The target is a TrmH family RNA methyltransferase from Bacillota. Its site is made mostly of loops, with a few helical residues, and is rich in lysine and arginine.

Target sequence: MEKLKQYKKEFTYTYTLGPFPTFELINSRPELVDRVILSEKFNELDKIISILNENSIPFSFEPRTLDRIGNKKKIYVAGVLKKYDEKIKEGNHLVLDNISDMGNLGTIIRTMVAFGIKDLALIGNSCDIFNPKVIRGSMGALFKIRFEYFKTIEDYIKKFNNNKYAFILDEGSKNVLNTTIVKPYSLIFGNEGSGLGKEYYRNDIEKIIIEQSSEVDSLNLPIAIGIGIYTIKNKE

The starting design is a helical minibinder of 70 residues: MKKKLTKEEYEQAVEDLVEDYIDIFEDHIEYYSGSNAEDNGDTPEDAVEQAEFLTKLFKESLKELEERLK

Backbone model:
């Protein structure tokens, strides 16, 4: 039996660390769960064992394994799941180019699910969505979305013919409040630091902004995405 | 409360705990000695914080065993 170690990107599996993301995994995608690792100190043992038995999910008591795979936090439960391939479907999409902060990605995933957008395209060198930090930051919402990686925006556009709106701080960008959003739409956001590159300055991509005071540099990316989605949903 | 341990059971549990944590610290060193930590966004400061956390867990586990000694 292979010893579980700290998560590495090349692993064929990943972890939910702690009770909340583990319960969300089991409730949302029980078929993905390879096994659950428990401590006898877990205060919801009766509850989780009942759910694990209902879903025929194996479990074992391995407190040292929990210490080994934890992420700077004492945990009493972890889920082990195989990484899965997934593709996004036709419809409204969130598109992120070169998202590098795992906490931001987790928060963004949670936000999109809260507003009913369930398809996420990740462009370029976007960070590893299966990292336990992303899963934890999403509070398990990762298991409620579809996601797909694309090398370039061009590869995405070849596959989906959506109405495309890129959030770009540019003089030519239109205020999101004054923009008619046509379904199916793609809402496109860039890297937190560098934003979107020149490949997004195209006639088939409308540039929009969230108007803000010049007294601050820019909105934190998850906040900008939340405001953008909320504004667009309220115009529907 | 957990069951009390005889002296022999306590000594075996301490040996097992030490072996477990030596292995855990070896895994920690391996993780931070290559590109894996950087690929996951972990910094040298994160390596120190994780080592301090693991040390805390070891000490707490040892104290729990000590409290179970008859």
């Amino acid at each position: 039996m292979e010893k579980l170690k700290q998560y590495k990107k090349e692993f064929t599996y990943t972890y939910t660390l702690g009770p909340f993301p583990t319960f969300e995994l089991i409730n949302s995608r029980p078929e993905l769960v390879d096994r659950v690792i428990l401590s006898e100190k877990f205060n919801e043992l009766d509850k989780i064992i009942s759910i694990l038995n209902e879903n025929s999910i194996p479990f074992s008591f391995e407190p040292r394994t929990l210490d080994r795979i934890g992420n700077k936090k004492k945990i009493y439960v972890a889920g082990v799941l195989k990484k899965y391939d997934e593709k996004i479907k036709e419809g409204n999409h969130l598109v992120l180019d070169n998202i590098s902060d795992m906490g931001n990605l987790g928060t963004i995933i949670r936000t999109m699910v809260a507003f009913g957008i369930k398809d996420l395209a990740l462009i370029g060198n976007s960070c590893d969505i299966f990292n336990p930090k992303v899963i934890r930051g999403s509070m398990g919402a990762l298991f409620k979305i579809r996601f797909e990686y694309f090398k370039t925006i061009e590869d995405y556009i070849k596959k989906f013919n959506n109405n495309k709106y890129a959030f770009i701080l540019d003089e030519g960008s239109k205020n999101v409040l004054n923009t008619t959003i046509v379904k199916p739409y793609s809402l496109i956001f860039g890297n937190e630091g560098s934003g979107l590159g020149k490949e997004y300055y195209r006639n088939d991509i409308e540039k929009i902004i969230i108007e803000q005071s010049s007294e601050v540099d820019s909105l934190n990316l998850p906040i900008a995405i939340g405001i953008g989605i909320y504004t667009i949903k309220n115009k529907e | 409360m957990k069951k009390k341990l005889t002296k022999e059971e306590y000594e075996q549990a301490v040996e097992d705990l030490v072996e477990d944590y030596i292995d855990i610290f070896e895994d920690h060193i391996e993780y931070y000695s290559g590109s894996n930590a950087e690929d996951n966004g972990d910094t040298p400061e994160d390596a120190v914080e994780q080592a301090e956390f693991l040390t805390k867990l070891f000490k707490e586990s040892l104290k729990e065993l000590e409290e179970r000694l008859k």

All structures and binding effects described here are computed, and none has been measured.

On binder helix 1, D23, D27 and E30 form salt bridges with a target cluster of K3, K5 and R68, while D20, Y21 and I24 rest against target R64 or R68. Binder N40 and D42 meet target K133, and helix 3 runs past target K72 to K74, D67 and K41. Each mutant is made from the best design so far, called the parent, and compared with it.

## Mutant 1: E49S and L57K

With E49S and L57K, both on helix 3, the design is expected to be a weaker binder. In the parent, E49 forms a salt bridge with target K72 and L57 lies against target D67. The mutant has no reliable placement on the target, so its contacts are unknown. Serine gives up the charge, and lysine may be unwelcome on so basic a surface despite the nearby D67. The starting design remains the parent.

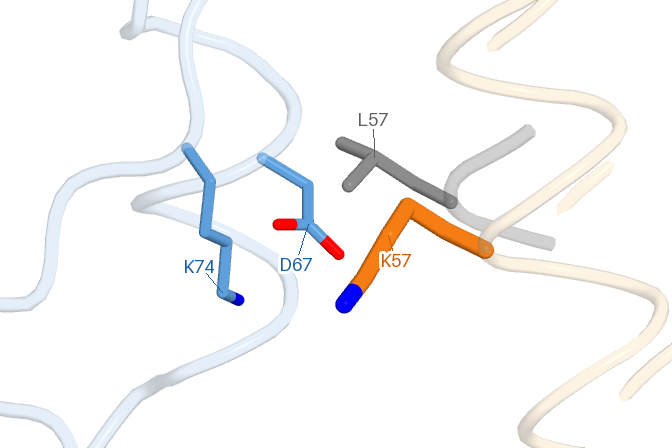
L57K beside target D67 and K74, with the old side chain gray, the new one orange and target residues blue. In every panel, a dashed line is a polar contact in that particular model; a bond that most other predictions lack is treated as absent in the text.

## Mutant 2: D39F and D42K

D39F with D42K is expected to give a much weaker binder. The parent's D39, on helix 2, only grazes target M102, while loop residue D42 pairs with target K133. No dependable complex emerges for the mutant. Placing a lysine opposite K133 plausibly turns attraction into repulsion, though the bulky phenylalanine may also contribute.

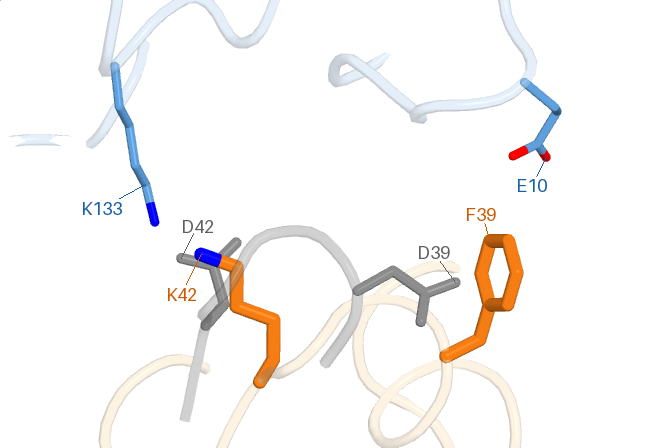
D39F and D42K laid onto the parent's pose, with target E10 and K133.

## Mutant 3: D20Q and S61Q

The mutant carrying D20Q and S61Q is expected to be a far weaker binder. Both parent residues face target R64: D20 leans on it from helix 1, and S61 brushes it from helix 3. The mutant's position is uncertain. Longer side chains could crowd the arginine, and D20Q also removes a negative charge beside it.

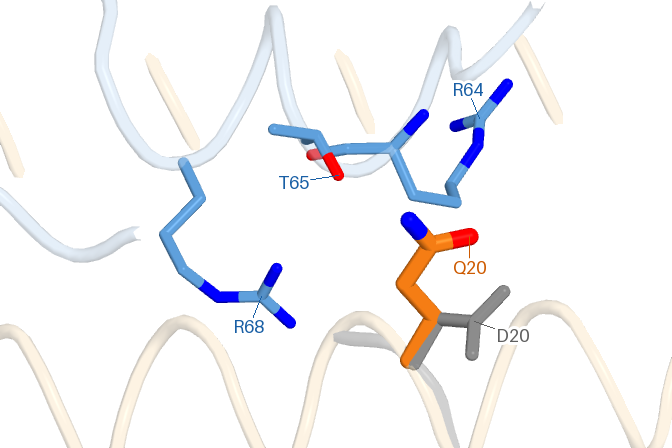
D20Q overlaid on the parent's pose, near target R64, T65 and R68.

## Mutant 4: D42Q and E49W

Combining D42Q and E49W is expected to make a much weaker binder. The substitutions remove the acids that pair with target K133 and K72, respectively. Glutamine can hydrogen bond and tryptophan can lie along a lysine, but neither offsets its charge. That is a likely cost, although there is no trustworthy mutant complex to confirm it.

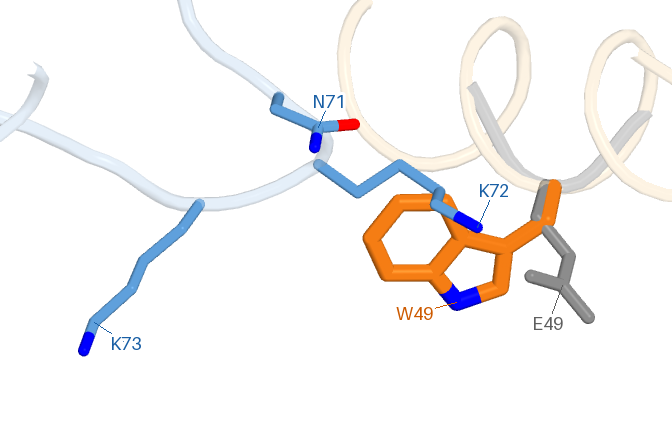
E49W placed on the parent's pose, with target N71, K72 and K73.

## Mutant 5: D46H and E49Y

For D46H and E49Y, the expectation is a far weaker binder. In the parent, D46 and E49 sit about a turn apart on helix 3, and both form salt bridges with target K72. The mutant cannot be placed with confidence. Replacing both acids with largely neutral rings presumably leaves that lysine without a charged partner.

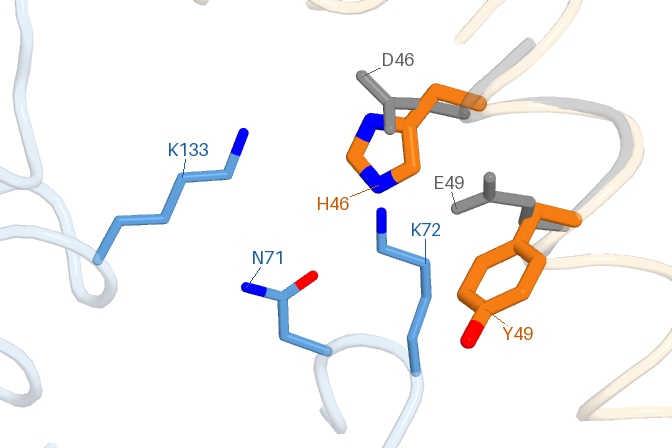
D46H and E49Y superimposed on the parent's pose, with target N71, K72 and K133.

## Mutant 6: F53V and E64L

F53V and E64L together are expected to yield a much weaker binder. On the parent's helix 3, F53 spreads across target K72, K73 and K74, and E64 pairs with target K41. Valine is probably too short to cover that loop, and leucine cannot make a salt bridge. The mutant's contacts are unresolved, and the two effects cannot be separated.

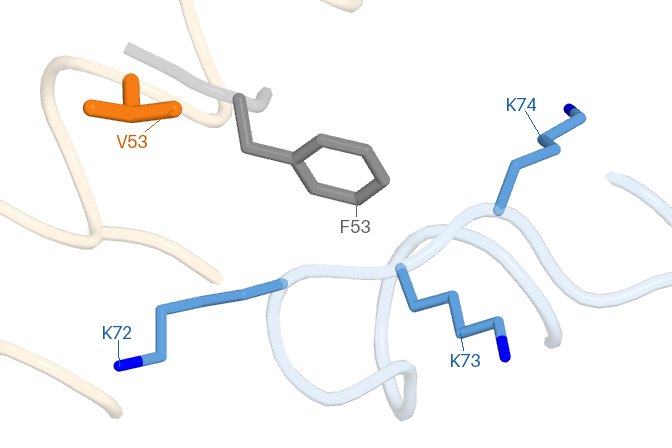
F53V laid onto the parent's pose, facing target K72, K73 and K74.

## Mutant 7: D20H and D42A

With D20H and D42A, a far weaker binder is expected. The parent's D20 rests on target R64, and its D42 bridges to target K133. No convincing arrangement is found for the mutant. Lysine, glutamine and alanine at binder position 42 have now all accompanied large predicted losses, which suggests that the acid matters, though each comes with a second substitution.

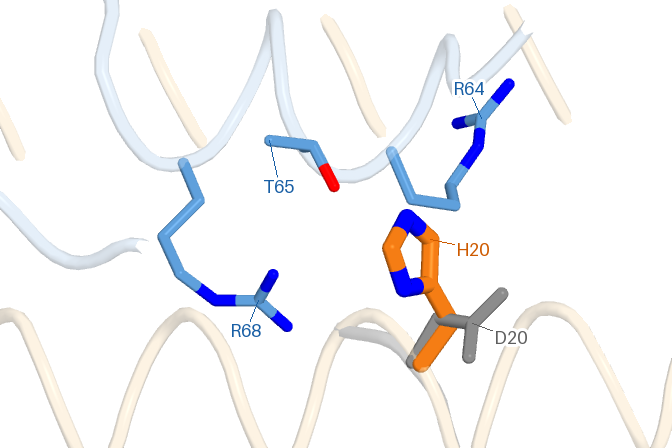
D20H overlaid on the parent's pose, beside target R64, T65 and R68.

## Mutant 8: I24G and Q50K

The I24G and Q50K mutant is expected to be a much weaker binder. In the parent, I24 presses on target R68, while Q50 lies against target K72 and hydrogen bonds to its backbone. The new contacts are unknown. Glycine removes a nonpolar surface and may loosen helix 1, and lysine brings positive charge toward an already basic loop.

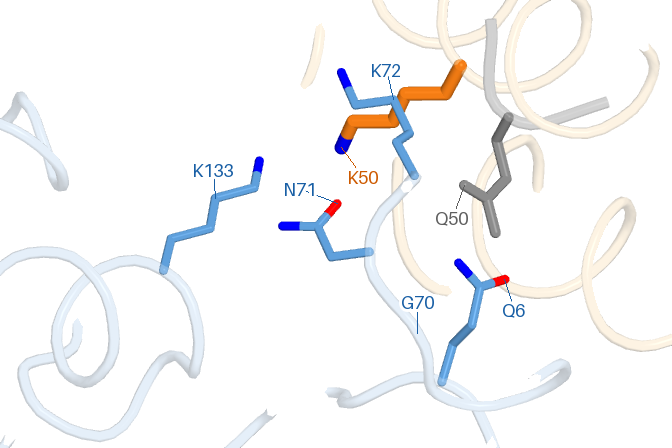
Q50K placed on the parent's pose, among target Q6, G70, N71, K72 and K133.

## Mutant 9: Q50N and S61G

Pairing Q50N with S61G is expected to produce a far weaker binder. Q50N keeps the amide that meets the backbone of target K72 but shortens its reach. S61G removes a light contact with target R64 and puts a flexible residue within helix 3. Without a reliable mutant complex, the contacts do not explain so large an effect.

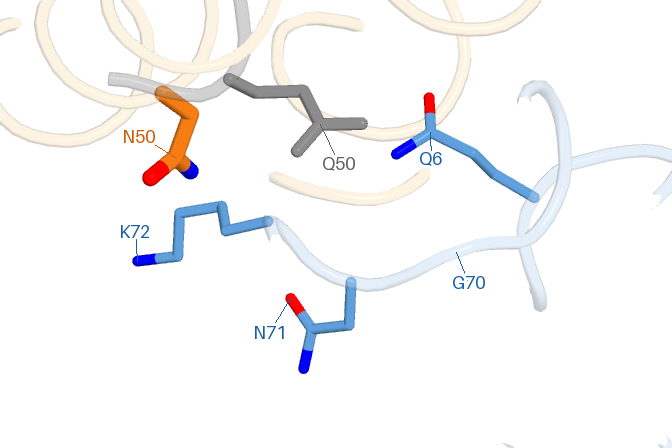
Q50N superimposed on the parent's pose, with target Q6, G70, N71 and K72.

## Mutant 10: D20Y and D27W

D20Y and D27W, both on helix 1, are expected to make the design a much weaker binder. The parent's D27 forms salt bridges with target K3, K5 and R68, and its D20 sits against target R64. The mutant finds no well-defined placement. Large neutral rings probably suit this basic cluster poorly in both shape and charge. The parent is still the starting design.

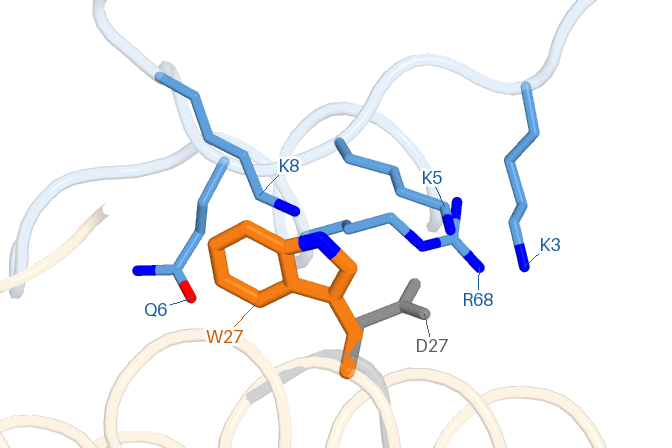
D27W laid onto the parent's pose, among target K3, K5, Q6, K8 and R68.

## Mutant 11: D16T and N36G

With D16T and N36G, the design is expected to be a stronger binder. Position 16, on helix 1, has no lasting target contact before or after. On helix 2, N36 rests against target K8, which G36 only skims, and binder D39 now lies near the like-charged target E10. These contacts do not explain the gain; a local backbone adjustment is one possibility. Both substitutions are carried forward in the new parent.

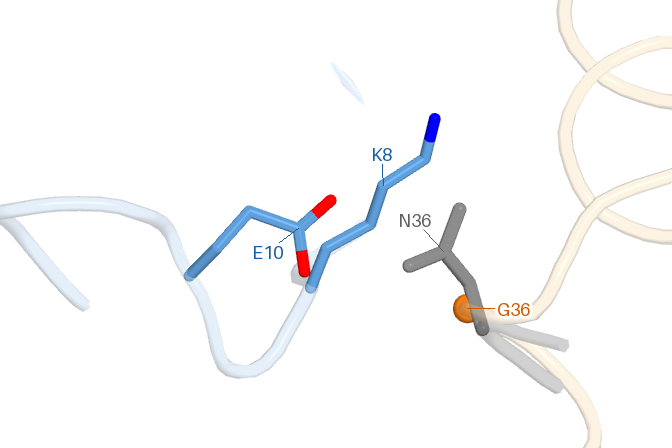
N36G with target K8 and E10.

## Mutant 12: L17M and D27E

L17M with D27E is expected to give a weaker binder. On helix 1, L17 lies against target R64, which M17 hardly reaches. In this parent D27 pairs with target K3 and R68; E27 keeps the R68 bridge and leans on target K5, but loses K3. Binder E30 also loses its bridge to K5, although binder E49 gains packing against target K72. The charge is unchanged, so acid length may matter here, but L17M could share the cost.

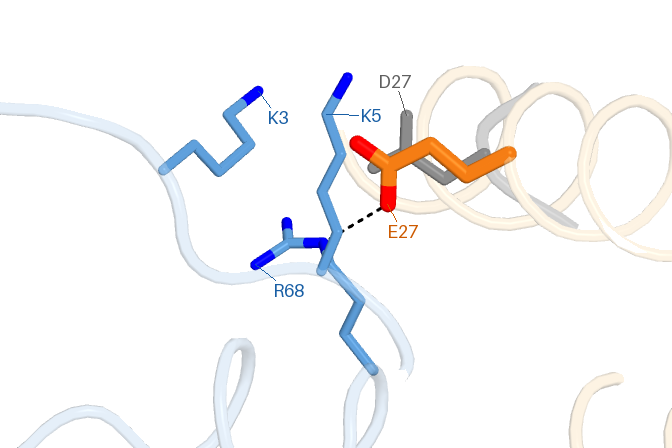
D27E with target K3, K5 and R68.

## Mutant 13: G36Q and F53W

From G36Q and F53W, a much weaker binder is expected. Q36 restores packing against target K8, and W53 covers target K72, K73 and K74 as F53 does. No lost contact accounts for the result. Binder position 36 may benefit from glycine's small size or flexibility, or the larger ring may fit the target loop less well.

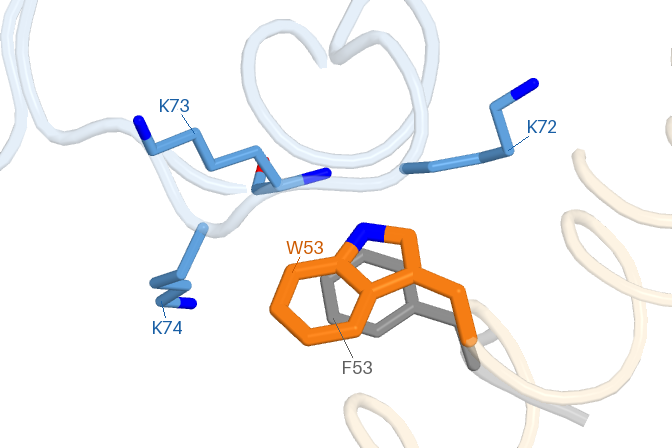
F53W against target K72, K73 and K74.

## Mutant 14: D46N and L57M

The mutant with D46N and L57M is expected to be a far weaker binder. The salt bridge from D46 to target K72 dwindles to a glancing contact from N46. M57 keeps leucine's contacts with target D67 and K74, and binder F53 now reaches D67 too. Since asparagine is close to aspartate in size, the lost charge is the likelier cause, though it is not tested alone.

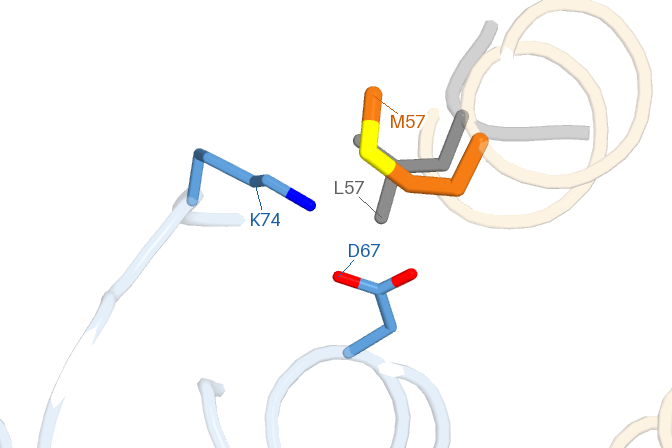
L57M beside target D67 and K74.

## Mutant 15: Q50N and T55V

Q50N and T55V together are expected to yield a stronger binder. N50 keeps the packing and backbone hydrogen bond with target K72 and also settles against target N71. Binder Y32 and D42 gain hydrogen bonds to N71, and binder D39 comes to rest on target K9. Position 55, on helix 3, has no persistent target contact in either form.

The shorter amide may let the target loop sit closer, while valine may act through the binder's own fold. Q50N also occurs in mutant 9, so that predicted loss probably reflects S61G or the earlier parent. This mutant becomes the parent.

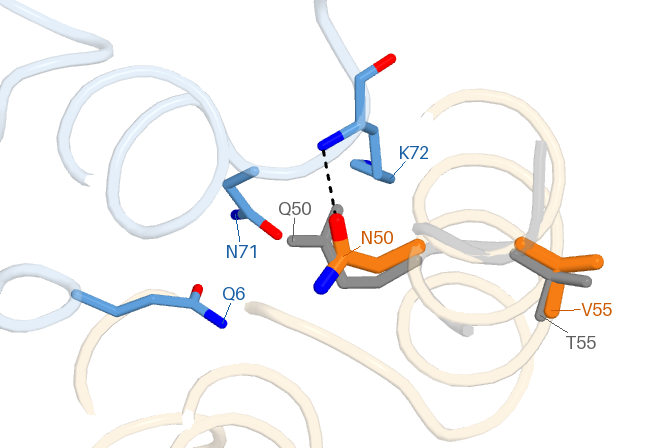
Q50N and T55V with target Q6, N71 and K72.

## Mutant 16: Y21Q and F53W

Adding Y21Q and F53W is expected to make a much weaker binder. Y21, on helix 1, lies against target R64 and hydrogen bonds to target D67, whereas Q21 holds no stable contact. W53 retains the contacts with target K72 to K74, but binder D39 no longer rests on target K9. Losing the tyrosine is a plausible cause, yet F53W also accompanies the large predicted loss in mutant 13.

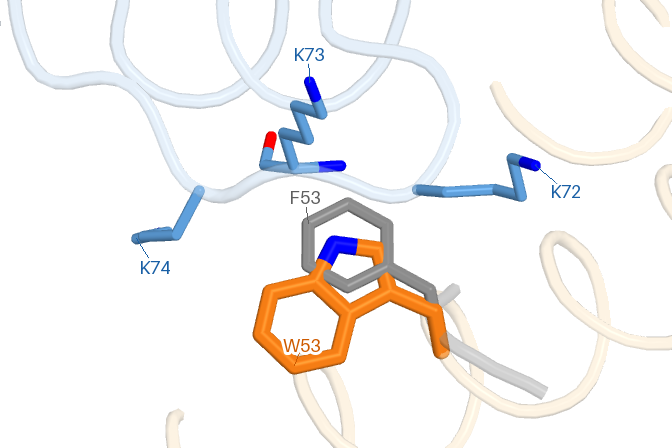
F53W alongside target K72, K73 and K74.

## Mutant 17: D46P and F53R

With D46P and F53R, the design is expected to be a far weaker binder. The parent's D46 lies against target K72 and pairs with its charge, and F53 covers target K72 to K74. The mutant has no dependable placement. Proline removes the acid and may distort helix 3, while arginine would face a run of lysines. The parent is retained.

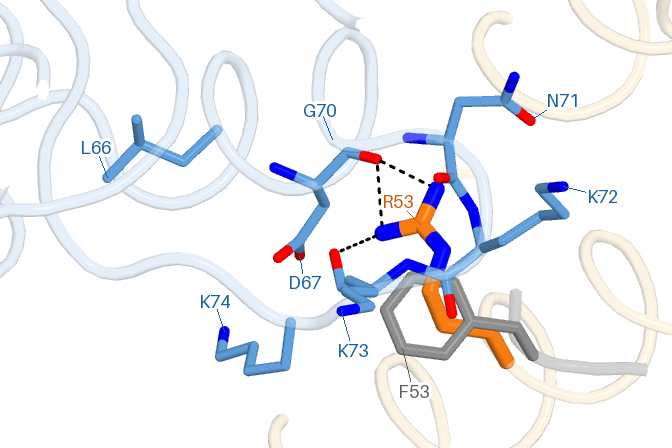
F53R near target L66, D67 and the stretch from G70 to K74.

## The final design

The best design is mutant 15, which carries D16T, N36G, Q50N and T55V. It is expected to be a much stronger binder than the starting design, and its interface is predicted with confidence.

Final sequence: MKKKLTKEEYEQAVETLVEDYIDIFEDHIEYYSGSGAEDNGDTPEDAVENAEFLVKLFKESLKELEERLK

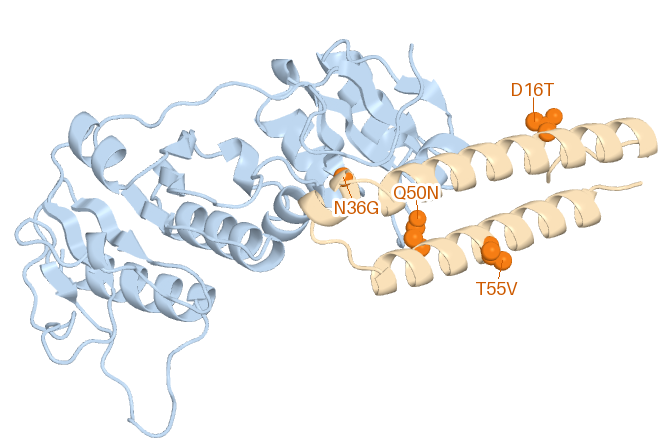
The whole final complex, with the target pale blue, the binder pale orange and side chains that differ from the start as orange spheres.

## What the predictions favor

The predictions favor an acidic face matched to the target's basic residues. Binder D23, D27 and E30 serve the target's K3, K5 and R68 cluster, while binder D39, D42, D46 and E64 pair with target K9, K133, K72 and K41, respectively. Acids also appear preferable at binder positions 20 and 49, and aspartate may fit position 27 better than glutamate.

Between these charges, the favored binder has tyrosine at 21 for target R64 and D67, isoleucine at 24 for R64 and R68, phenylalanine at 53 over K72 to K74, and leucine at 57 against D67 and K74. Polar side chains complete the interface. Binder N50 hydrogen bonds to the target K72 backbone, Y32 to target N71 and S61 to target R64. Binder N40, never varied, hydrogen bonds to target Y7, N131 and K133. Glycine at 36 is favored together with threonine at 16, and asparagine at 50 together with valine at 55.

The predictions argue against neutralizing or reversing the interface acids, adding lysine or arginine near the target's K72 to K74 loop, shrinking or enlarging F53, and placing glycine at 24 or 61 or proline at 46. Every mutant carries two substitutions, so the preference at any single position remains an inference.